A nanobody against a DUF469 family protein: mutations at the interface

Polar, acidic and greasy patches lie side by side at this site, and a binder has to satisfy all of them. The target is a DUF469 family protein from Pseudomonas, and the sequence shown may be one domain of it. An exposed strand runs from the target's Asp44 through Tyr45 and Val46 to Gly47. On one side lies a helix with Leu34, Met38 and the acidic Asp39; on the other are Phe51, Leu53 and a loop carrying Trp92 and Tyr93. Glu12 and Asp49 add more negative charge.

Target sequence: MLSSQIQELGFELNLGFKEDLSDEAIDAFLDAFLAEAMDANGLDYVGGDDFGLVCLANRGSVSEEQRATVEAWLKGRNELTTIEVSPLLDAWYPEKPINPAS

The binder is a nanobody, numbered sequentially along its chain.

Starting nanobody: DVQLVESGGGLVQPGGSLRLSCAYSGSILYSPIFDWYRQAPGKERELVAGIMYNILSGADSTNYADSVKGRFTISRDSAKNTVYLQMNSLKPEDTAVYYCNARVGKNGKFEDYWGQGTQVTVSS

Predicted starting complex, target first:
């Protein structure tokens, strides 16, 4: 939303996969991620296999609790060598300052 | 390399309509986040509209600057690798060079790609 009063928050993921994973193992991980980390937590995803934006499909912001849940889910997996989870940021324009809570 | 080419600009009278197209090509593994920006002479480039594809819902989310909301519509046709900006009820203050921007997930971040722009002039 580009309104000066309402900001939609999300967060970015940067994932590094183990070097020797097959394409099938990566696809299986992504299916699990979308079902268990995204859909089950009411979240949606924009982007690709190893880098993307976690957001709400509806208007609204991702919460810190949802971010923490996704981070914990990722850390419980064994397919990844690198897990980078950004702070909450403007889902549309990450360089914008976070508005004070209203 | 990702390339963006805008088209559809021109001269139109106040109250008229134009549809801008942004054709994209290159190695795009996933749906980019697309934005239209515009820049009038002597002014900073400003955001007009944005569109992103939500993988689970399968729906586009859109955003608009307040100055164009209700008059402009951003859309995309992935089969044609094209993003559109339908501009209705055009005003002289919409006169600007319009740029297409894509943010593509690469190298651990969303990287920006820009077109060269297309001129829109609203004048009697």
């Amino acid at each position: 939303m580009l309104s000066s009063q309402i900001q939609e928050l999300g967060f970015e993921l940067n994932l590094g996969f183990k070097e020797d994973l097959s394409d099938e193992a990566i696809d299986a991980f992504l299916d699990a991620f979308l079902a268990e980390a995204m859909d089950a937590n009411g979240l949606d995803y924009v982007g690709g296999d190893d880098f993307g934006l976690v957001c709400l499909a509806n208007r609204g912001s991702v919460s810190e609790e949802q971010r923490a849940t996704v981070e914990a889910w990722l850390k419980g997996r064994n397919e990844l060598t690198t897990i980078e989870v950004s702070p909450l940021l403007d889902a549309w324009y990450p360089e914008k300052p976070i508005n004070p809570a209203s | 390399d990702v390339q963006l080419v805008e088209s559809g600009g021109g001269l139109v009278q106040p109250g008229g309509s134009l549809r801008l197209s942004c054709a994209y090509s290159g190695s795009i593994l996933y749906s980019p986040i697309f934005d239209w920006y515009r820049q009038a002479p002597g002014k900073e480039r400003e955001l007009v509209a944005g569109i992103m594809y939500n993988i689970l819902s399968g729906a586009d989310s859109t955003n608009y600057a307040d100055s164009v909301k209700g008059r402009f519509t951003i859309s995309r046709d992935s089969a044609k690798n094209t993003v559109y900006l339908q501009m209705n009820s055009l005003k002289p203050e919409d006169t600007a060079v319009y740029y297409c921007n894509a943010r593509v997930g690469k190298n651990g971040k969303f990287e920006d790609y820009w077109g060269q722009g297309t001129q829109v002039t609203v004048s009697s």

In the starting model, CDR2 did most of the work. The binder's Ile55 paired backbone to backbone with the target's Tyr45, Leu56 packed against the helix, Ser57 hydrogen-bonded to Asp44, and Met52 lay against Val46, Leu53 and Trp92. In CDR1, Tyr30 covered the glycines near Asp49, Ile33 met Val46 and Asp35 hydrogen-bonded to Tyr93. In CDR3, Arg103 reached the Trp92 loop and Phe110 packed on Phe51. These structures, and every gain or loss in binding described below, were computed from models; none was measured. Each mutant is compared with the baseline, the best design up to that point.

The first mutant, I51F/I55L, changed two CDR2 residues, and against the target it was predicted to be a large regression from the baseline, which stayed as it was. Ile51 had only grazed Trp92, and Phe51 did the same. Leu55 kept the backbone pairing with Tyr45 and also reached Leu34. Arg103 no longer packed on Tyr93, but the contacts do not account for so large a drop.

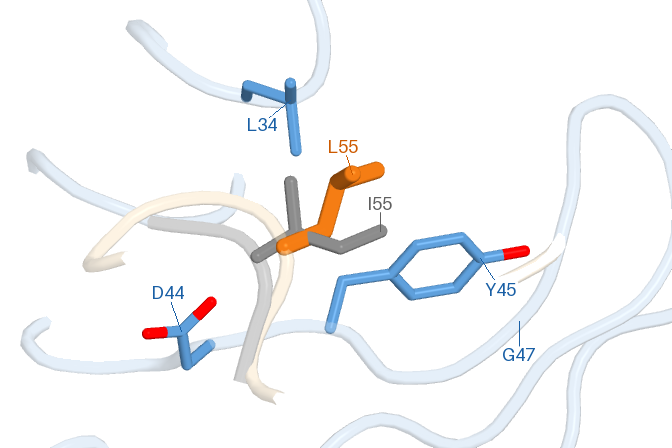
I55L in close-up, with the old side chain gray, the new one orange, and the target's Leu34, Asp44, Tyr45 and Gly47 blue. Only one of the repeated predictions is pictured each time, with dashes for its possible hydrogen bonds; the description keeps to bonds found in a majority of the models.

Y30M/D35E/G105I altered CDR1 twice and CDR3 once. According to the prediction, this mutant bound the target far worse than the baseline, so none of its mutations was kept. Tyr30 had packed on Gly47, Gly48 and Asp49 and hydrogen-bonded to Asp49; Asp35 had hydrogen-bonded to Tyr93; Gly105 lay lightly near Phe51. The mutant could not be placed reliably, so its new contacts are unknown. Met cannot make the hydrogen bond that Tyr30 made, which may have contributed.

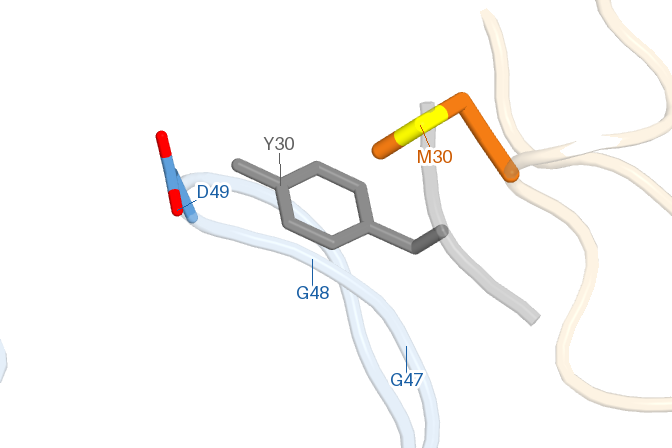
Y30M laid onto the earlier design's pose, beside the target's Gly47, Gly48 and Asp49.

Y30S/I51M/R103I touched all three CDRs. Under these mutations, predicted affinity for the target went down sharply, and the baseline was unchanged. The model again offered no dependable placement. What stood to be lost is clear: Tyr30's cover over the glycines, and Arg103's side-chain hydrogen bond to the backbone of Trp92. Ile has no polar group with which to replace that bond, a likely part of the cost, though the three mutations cannot be separated.

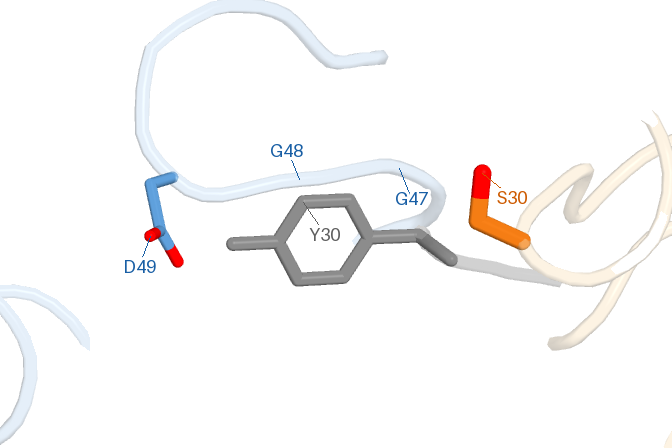
Y30S laid onto the earlier design's pose, beside the target's Gly47, Gly48 and Asp49.

Y53F/L56D/G108Y paired two CDR2 mutations with one in CDR3. Once they were made, the binder was expected to grip the target more loosely than the baseline did, and it was set aside. Leu56 had packed on Leu34, Met38, Asp39 and Asp44; Asp56 instead sat close to Asp39, like charge near like charge, which probably hurt. Backbone hydrogen bonds from residues 55, 56 and 57 to Asp44 also disappeared. Phe53 still touched Val46 lightly, and Tyr108 packed on Asn14 and Asp50.

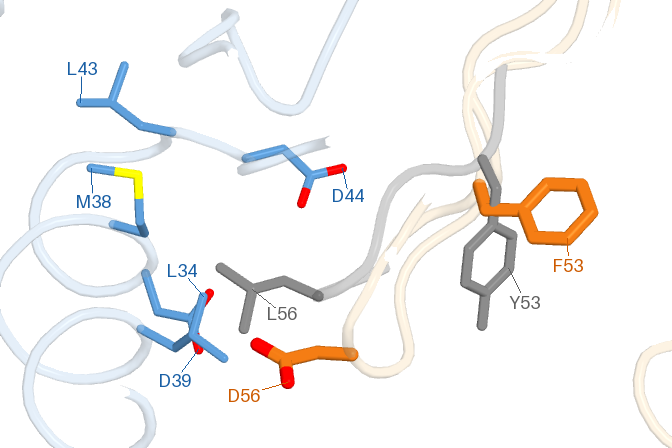
L56D and Y53F beside the target's Leu34, Met38, Asp39, Leu43 and Asp44.

G50E/I51P changed neighbors at the start of CDR2. The thing to know about this pair is that it was predicted to weaken the interaction with the target severely; the baseline stood. Gly50 had lightly touched Trp92 and Tyr93, and Ile51 had grazed Trp92. No believable pose emerged for the mutant. Because the original contacts were so slight, they do not explain the size of the loss. Proline's restricted backbone may have disturbed the loop, but this is only an inference.

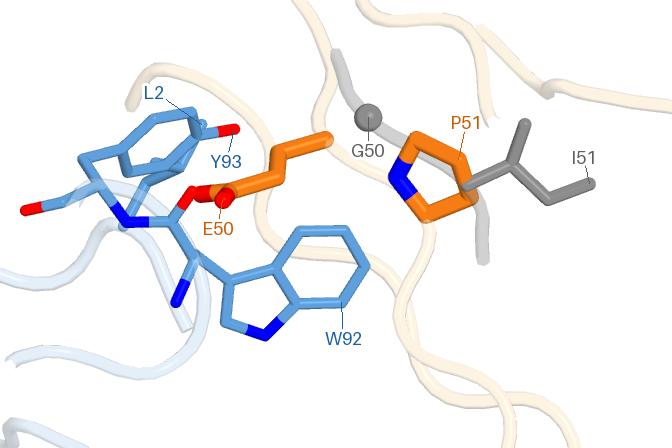
G50E and I51P laid onto the earlier design's pose, beside the target's Leu2, Trp92 and Tyr93.

N54L/K109R joined a CDR2 mutation to one in CDR3. Against the target, the mutant was a predicted improvement on the baseline, and both mutations were carried forward. Asn54 had packed on Asp44 and Ala57; Leu54 kept only Asp44. Arg109 brushed Phe51 just as Lys109 had, keeping the positive charge. Ser61 lost its packing on Trp92. Nothing in these contacts explains the gain, and neither mutation can be credited alone.

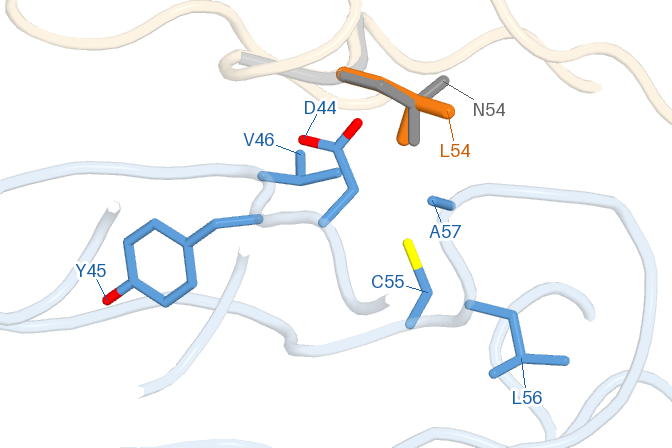
N54L beside the target's Asp44, Tyr45, Val46, Cys55, Leu56 and Ala57.

I51H/I55F/R103F was built on that new baseline. According to the prediction, it bound the target far worse, and the baseline held. Ile55 had supplied the backbone pairing with Tyr45, while Arg103 now hydrogen-bonded to the backbone of Ala91. The model could not settle on a pose for the mutant. Phe103 has no side-chain polar group to replace Arg103's bond, one plausible cost among several.

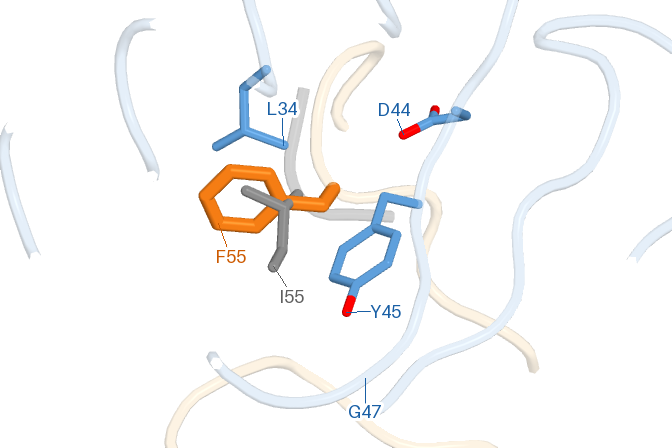
I55F beside the target's Leu34, Asp44, Tyr45 and Gly47.

M52S/G108L changed CDR2 and CDR3. Under these mutations, modelled affinity for the target fell steeply, and the mutant was dropped. Met52 had packed on Val46, Leu53 and Trp92, whereas Gly108 only brushed Asn14 and Phe51. The mutant's placement was too uncertain to read. Ser is much shorter than Met and probably could not span the same surface, though G108L may share the blame.

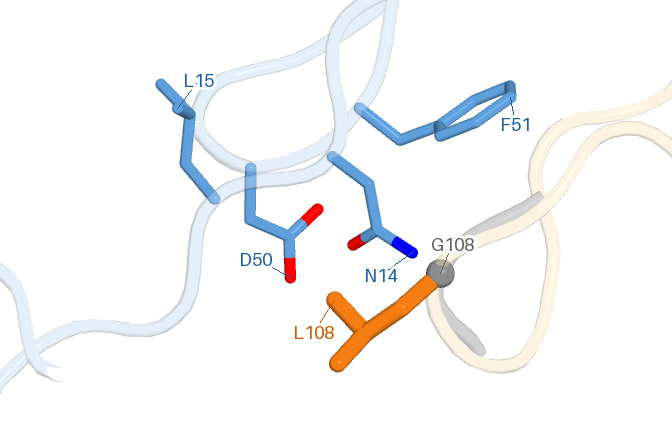
G108L beside the target's Asn14, Leu15, Asp50 and Phe51.

R109T/F110I altered two neighbors in CDR3. With both in place, the binder was predicted to grip the target more loosely than the baseline did, and the baseline remained. Phe110 had packed on Glu12, Phe51, Gly52 and Leu53; Ile110 kept only Glu12 and Phe51. Thr109 lost Arg109's light touch on Phe51. The smaller, ringless Ile probably covered less of the target. Gly108 gained a backbone hydrogen bond to Asn14, evidently not enough to compensate.

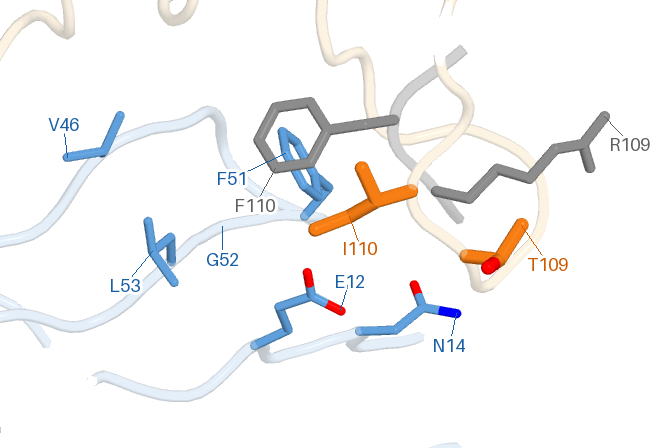
F110I and R109T beside the target's Glu12, Asn14, Val46, Phe51, Gly52 and Leu53.

M52I/L56H/G108Y changed CDR2 twice and CDR3 once. The thing to know about this mutant is that its interaction with the target was predicted to be far weaker, so the baseline was kept. It replaced Met52 in its greasy patch and Leu56 against the helix, and no pose could be trusted. His is more polar than Leu and may suit the contacts with Leu34 and Met38 less well, but no mutant isolates that effect.

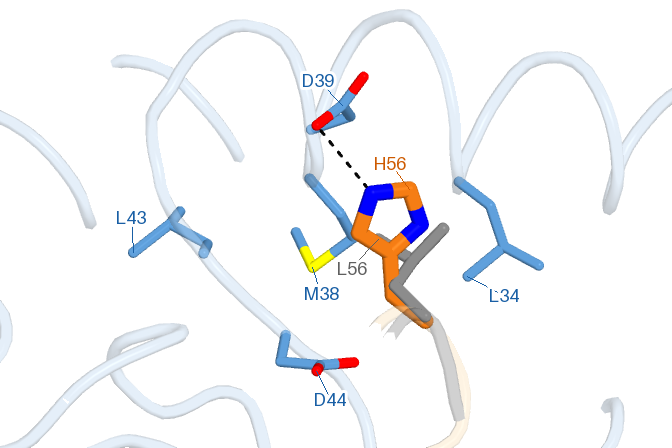
L56H beside the target's Leu34, Met38, Asp39, Leu43 and Asp44.

Y30F/F110R/D112N spanned CDR1 and CDR3. Against the target, the prediction showed about no change from the baseline, and the mutations were not adopted. Phe30 still packed on Gly48 but not Gly47. Arg110 gave up Gly52 and Leu53, packed on Phe51 and Pro94, and formed salt bridges with Glu12 and Glu95. That attraction between opposite charges may have offset the lost greasy contact. Residue 112 had no steady contact in either form.

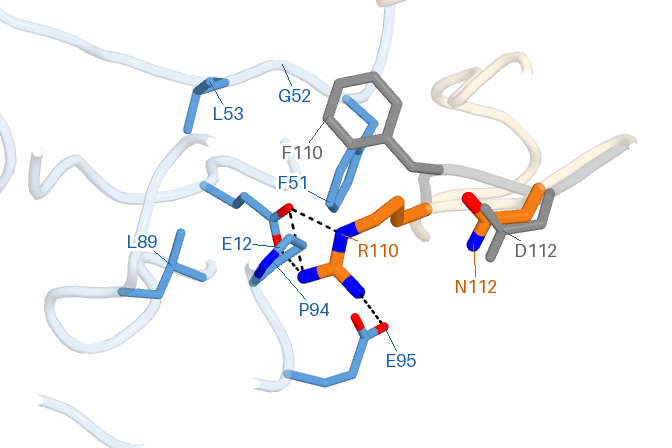
F110R and D112N beside the target's Glu12, Phe51, Gly52, Leu53, Leu89, Pro94 and Glu95.

Y53W/L56Y put larger aromatic groups into CDR2. According to the prediction, this mutant bound the target about as well as the baseline, which was retained. Trp53 kept Tyr53's light touch on Tyr45 and Val46. Tyr56 lost Met38 but still packed on Leu34 and Asp39, and added a hydrogen bond to Asp39. Its polar hydroxyl probably helped it tolerate the acidic neighbor.

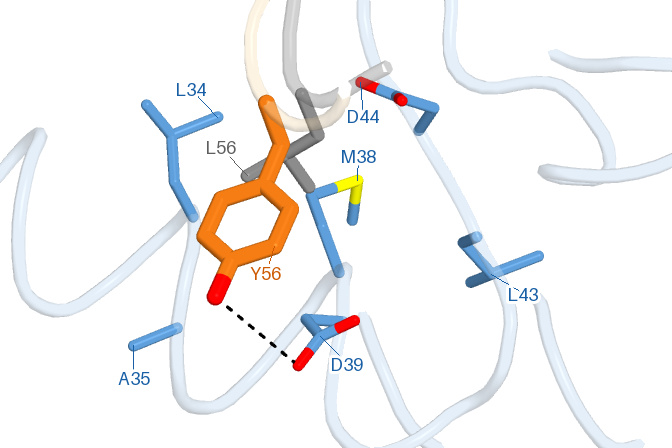
L56Y beside the target's Leu34, Ala35, Met38, Asp39, Leu43 and Asp44.

Y30T/I33L/F110R changed CDR1 twice and CDR3 once. Under these mutations, predicted affinity for the target went down, and the baseline stayed. Thr30 still packed on Gly47 and Gly48, Leu33 still met Val46, and Arg110 again formed salt bridges with Glu12 and Glu95. The contacts therefore do not explain the loss. Since F110R had appeared in a mutant that held steady, suspicion falls on the CDR1 mutations, without proof.

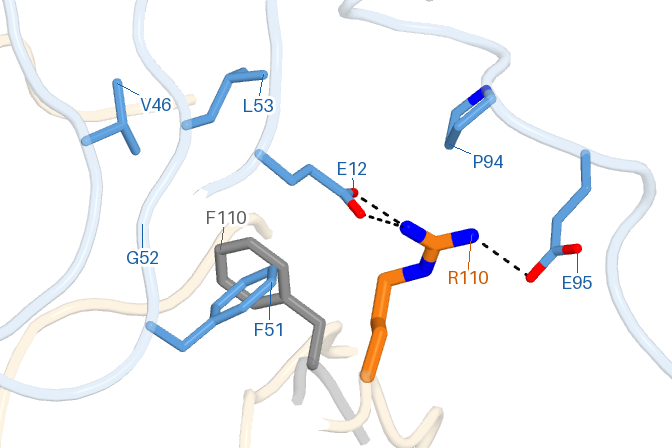
F110R beside the target's Glu12, Val46, Phe51, Gly52, Leu53, Pro94 and Glu95.

G50N/S57G altered both ends of CDR2. Once they were made, the binder was expected to hold the target less tightly than the baseline did, and neither was kept. Asn50 packed on Trp92 more firmly than Gly50 had. Gly57 kept the backbone hydrogen bond to Asp44 but, having no side chain, lost Ser57's second one. That loss probably mattered, though G50N may have contributed.

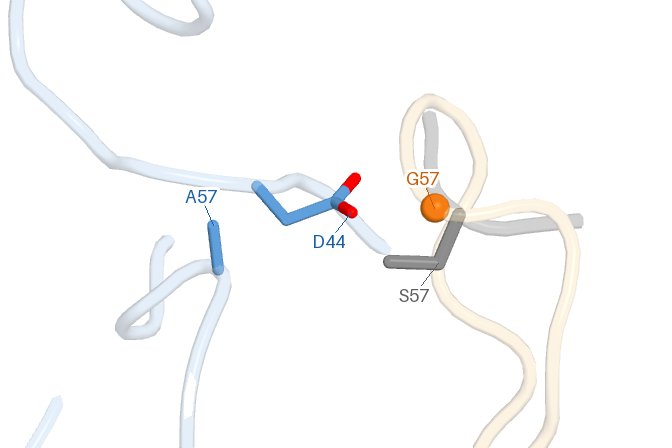
S57G beside the target's Asp44 and Ala57.

L54M/R109K made conservative changes in CDR2 and CDR3. The thing to know about this pair is that it was predicted to leave the interaction with the target about as it was, and the baseline did not move. Met54 packed on Asp44, as Leu54 had, and also reached Cys55. Lys109 brushed Phe51 as Arg109 had. Similar size and unchanged charge plausibly explain the small effect.

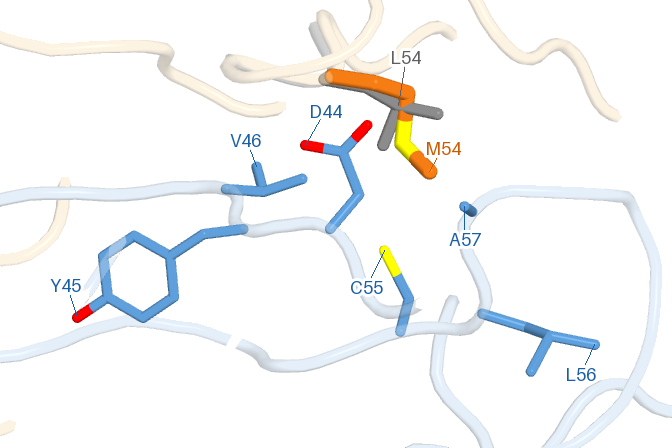
L54M beside the target's Asp44, Tyr45, Val46, Cys55, Leu56 and Ala57.

M52R/G105P changed CDR2 and CDR3. Against the target, the mutant was a predicted improvement on the baseline, and both mutations were carried forward. Arg52 still packed on Val46 and Trp92, exchanged Leu53 for Cys55, and hydrogen-bonded to the backbone of Ala91. It also lay near the target's Arg59, an unfavorable pairing of like charges. Pro105 packed on Gly47, where Gly105 had only grazed Phe51. Arg52's length and added hydrogen bond may have outweighed the repulsion, but Pro105 may deserve part of the credit.

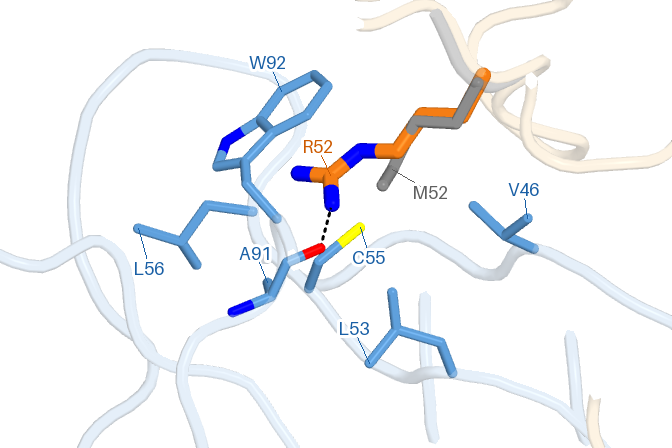
M52R beside the target's Val46, Leu53, Cys55, Leu56, Ala91 and Trp92.

P32A/Y53F/L56A trimmed CDR1 and CDR2. According to the prediction, this mutant bound the target better than the baseline, and it became the new one. Ala56 gave up Asp39 but kept Leu34, Met38 and the backbone hydrogen bond to Asp44. Ala32 lightly touched Val46, and Phe53 kept Tyr53's slight contacts. The whole pose shifted: Ser31 hydrogen-bonded to the backbone of Gly47 and Asp35 regained Tyr93, while Tyr30 lost Gly47 and Asp49. The smaller side chains may have allowed the shift, but their effects cannot be separated.

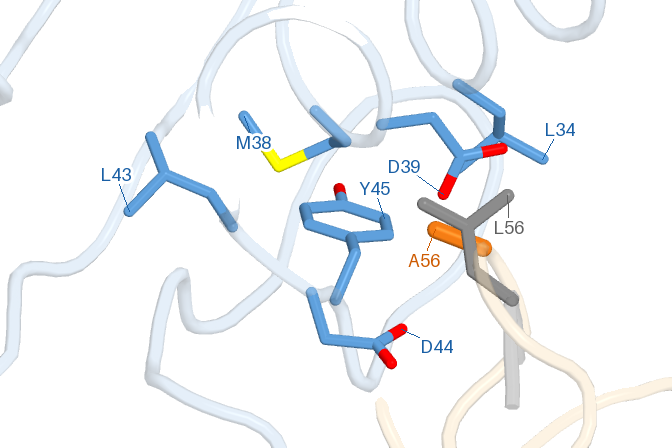
L56A beside the target's Leu34, Met38, Asp39, Leu43, Asp44 and Tyr45.

That mutant was the best design overall, predicted to bind far better than the starting nanobody. It carries P32A, M52R, Y53F, N54L, L56A, G105P and K109R.

Best nanobody: DVQLVESGGGLVQPGGSLRLSCAYSGSILYSAIFDWYRQAPGKERELVAGIRFLIASGADSTNYADSVKGRFTISRDSAKNTVYLQMNSLKPEDTAVYYCNARVPKNGRFEDYWGQGTQVTVSS

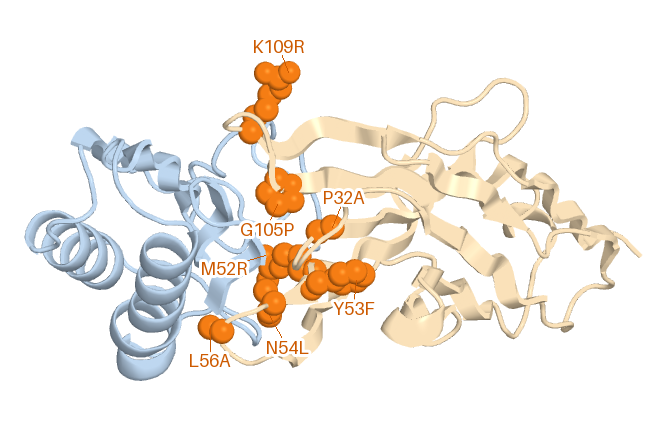
The whole final complex, with the target pale blue, the binder pale orange, and side chains that differ from the start shown as orange spheres.

What this target wants, as far as the predictions show, is a CDR2 that stays paired with the Asp44 to Val46 strand. They favor keeping Ile51 and Ile55: every mutant that changed either was far worse, though always alongside other mutations. Ser57 is worth keeping for its hydrogen bonds to Asp44. Position 52 appears to want a long side chain that can lie along Trp92, and Arg was the only replacement there found in an improved mutant. At position 56, Ala came with a gain and Tyr was tolerated, while Asp and His appeared only in weaker mutants; a negative charge facing Asp39 is best avoided. Leu or Met is favored at position 54.

Around that core, the predictions favor Asp35 for Tyr93 and Arg103 for the backbone of the Trp92 loop. Position 110 seems to need either a broad aromatic ring over Phe51 or a positive charge for Glu12 and Glu95. At position 30, Phe was tolerated while Met, Ser and Thr came with losses, yet in the best design Ser31 holds Gly47 instead. Larger residues at position 108 never accompanied a gain, and Gly108 ends with a backbone hydrogen bond to Asn14. Most of these lessons come from mutations made together, so they are best used as starting hypotheses for single changes.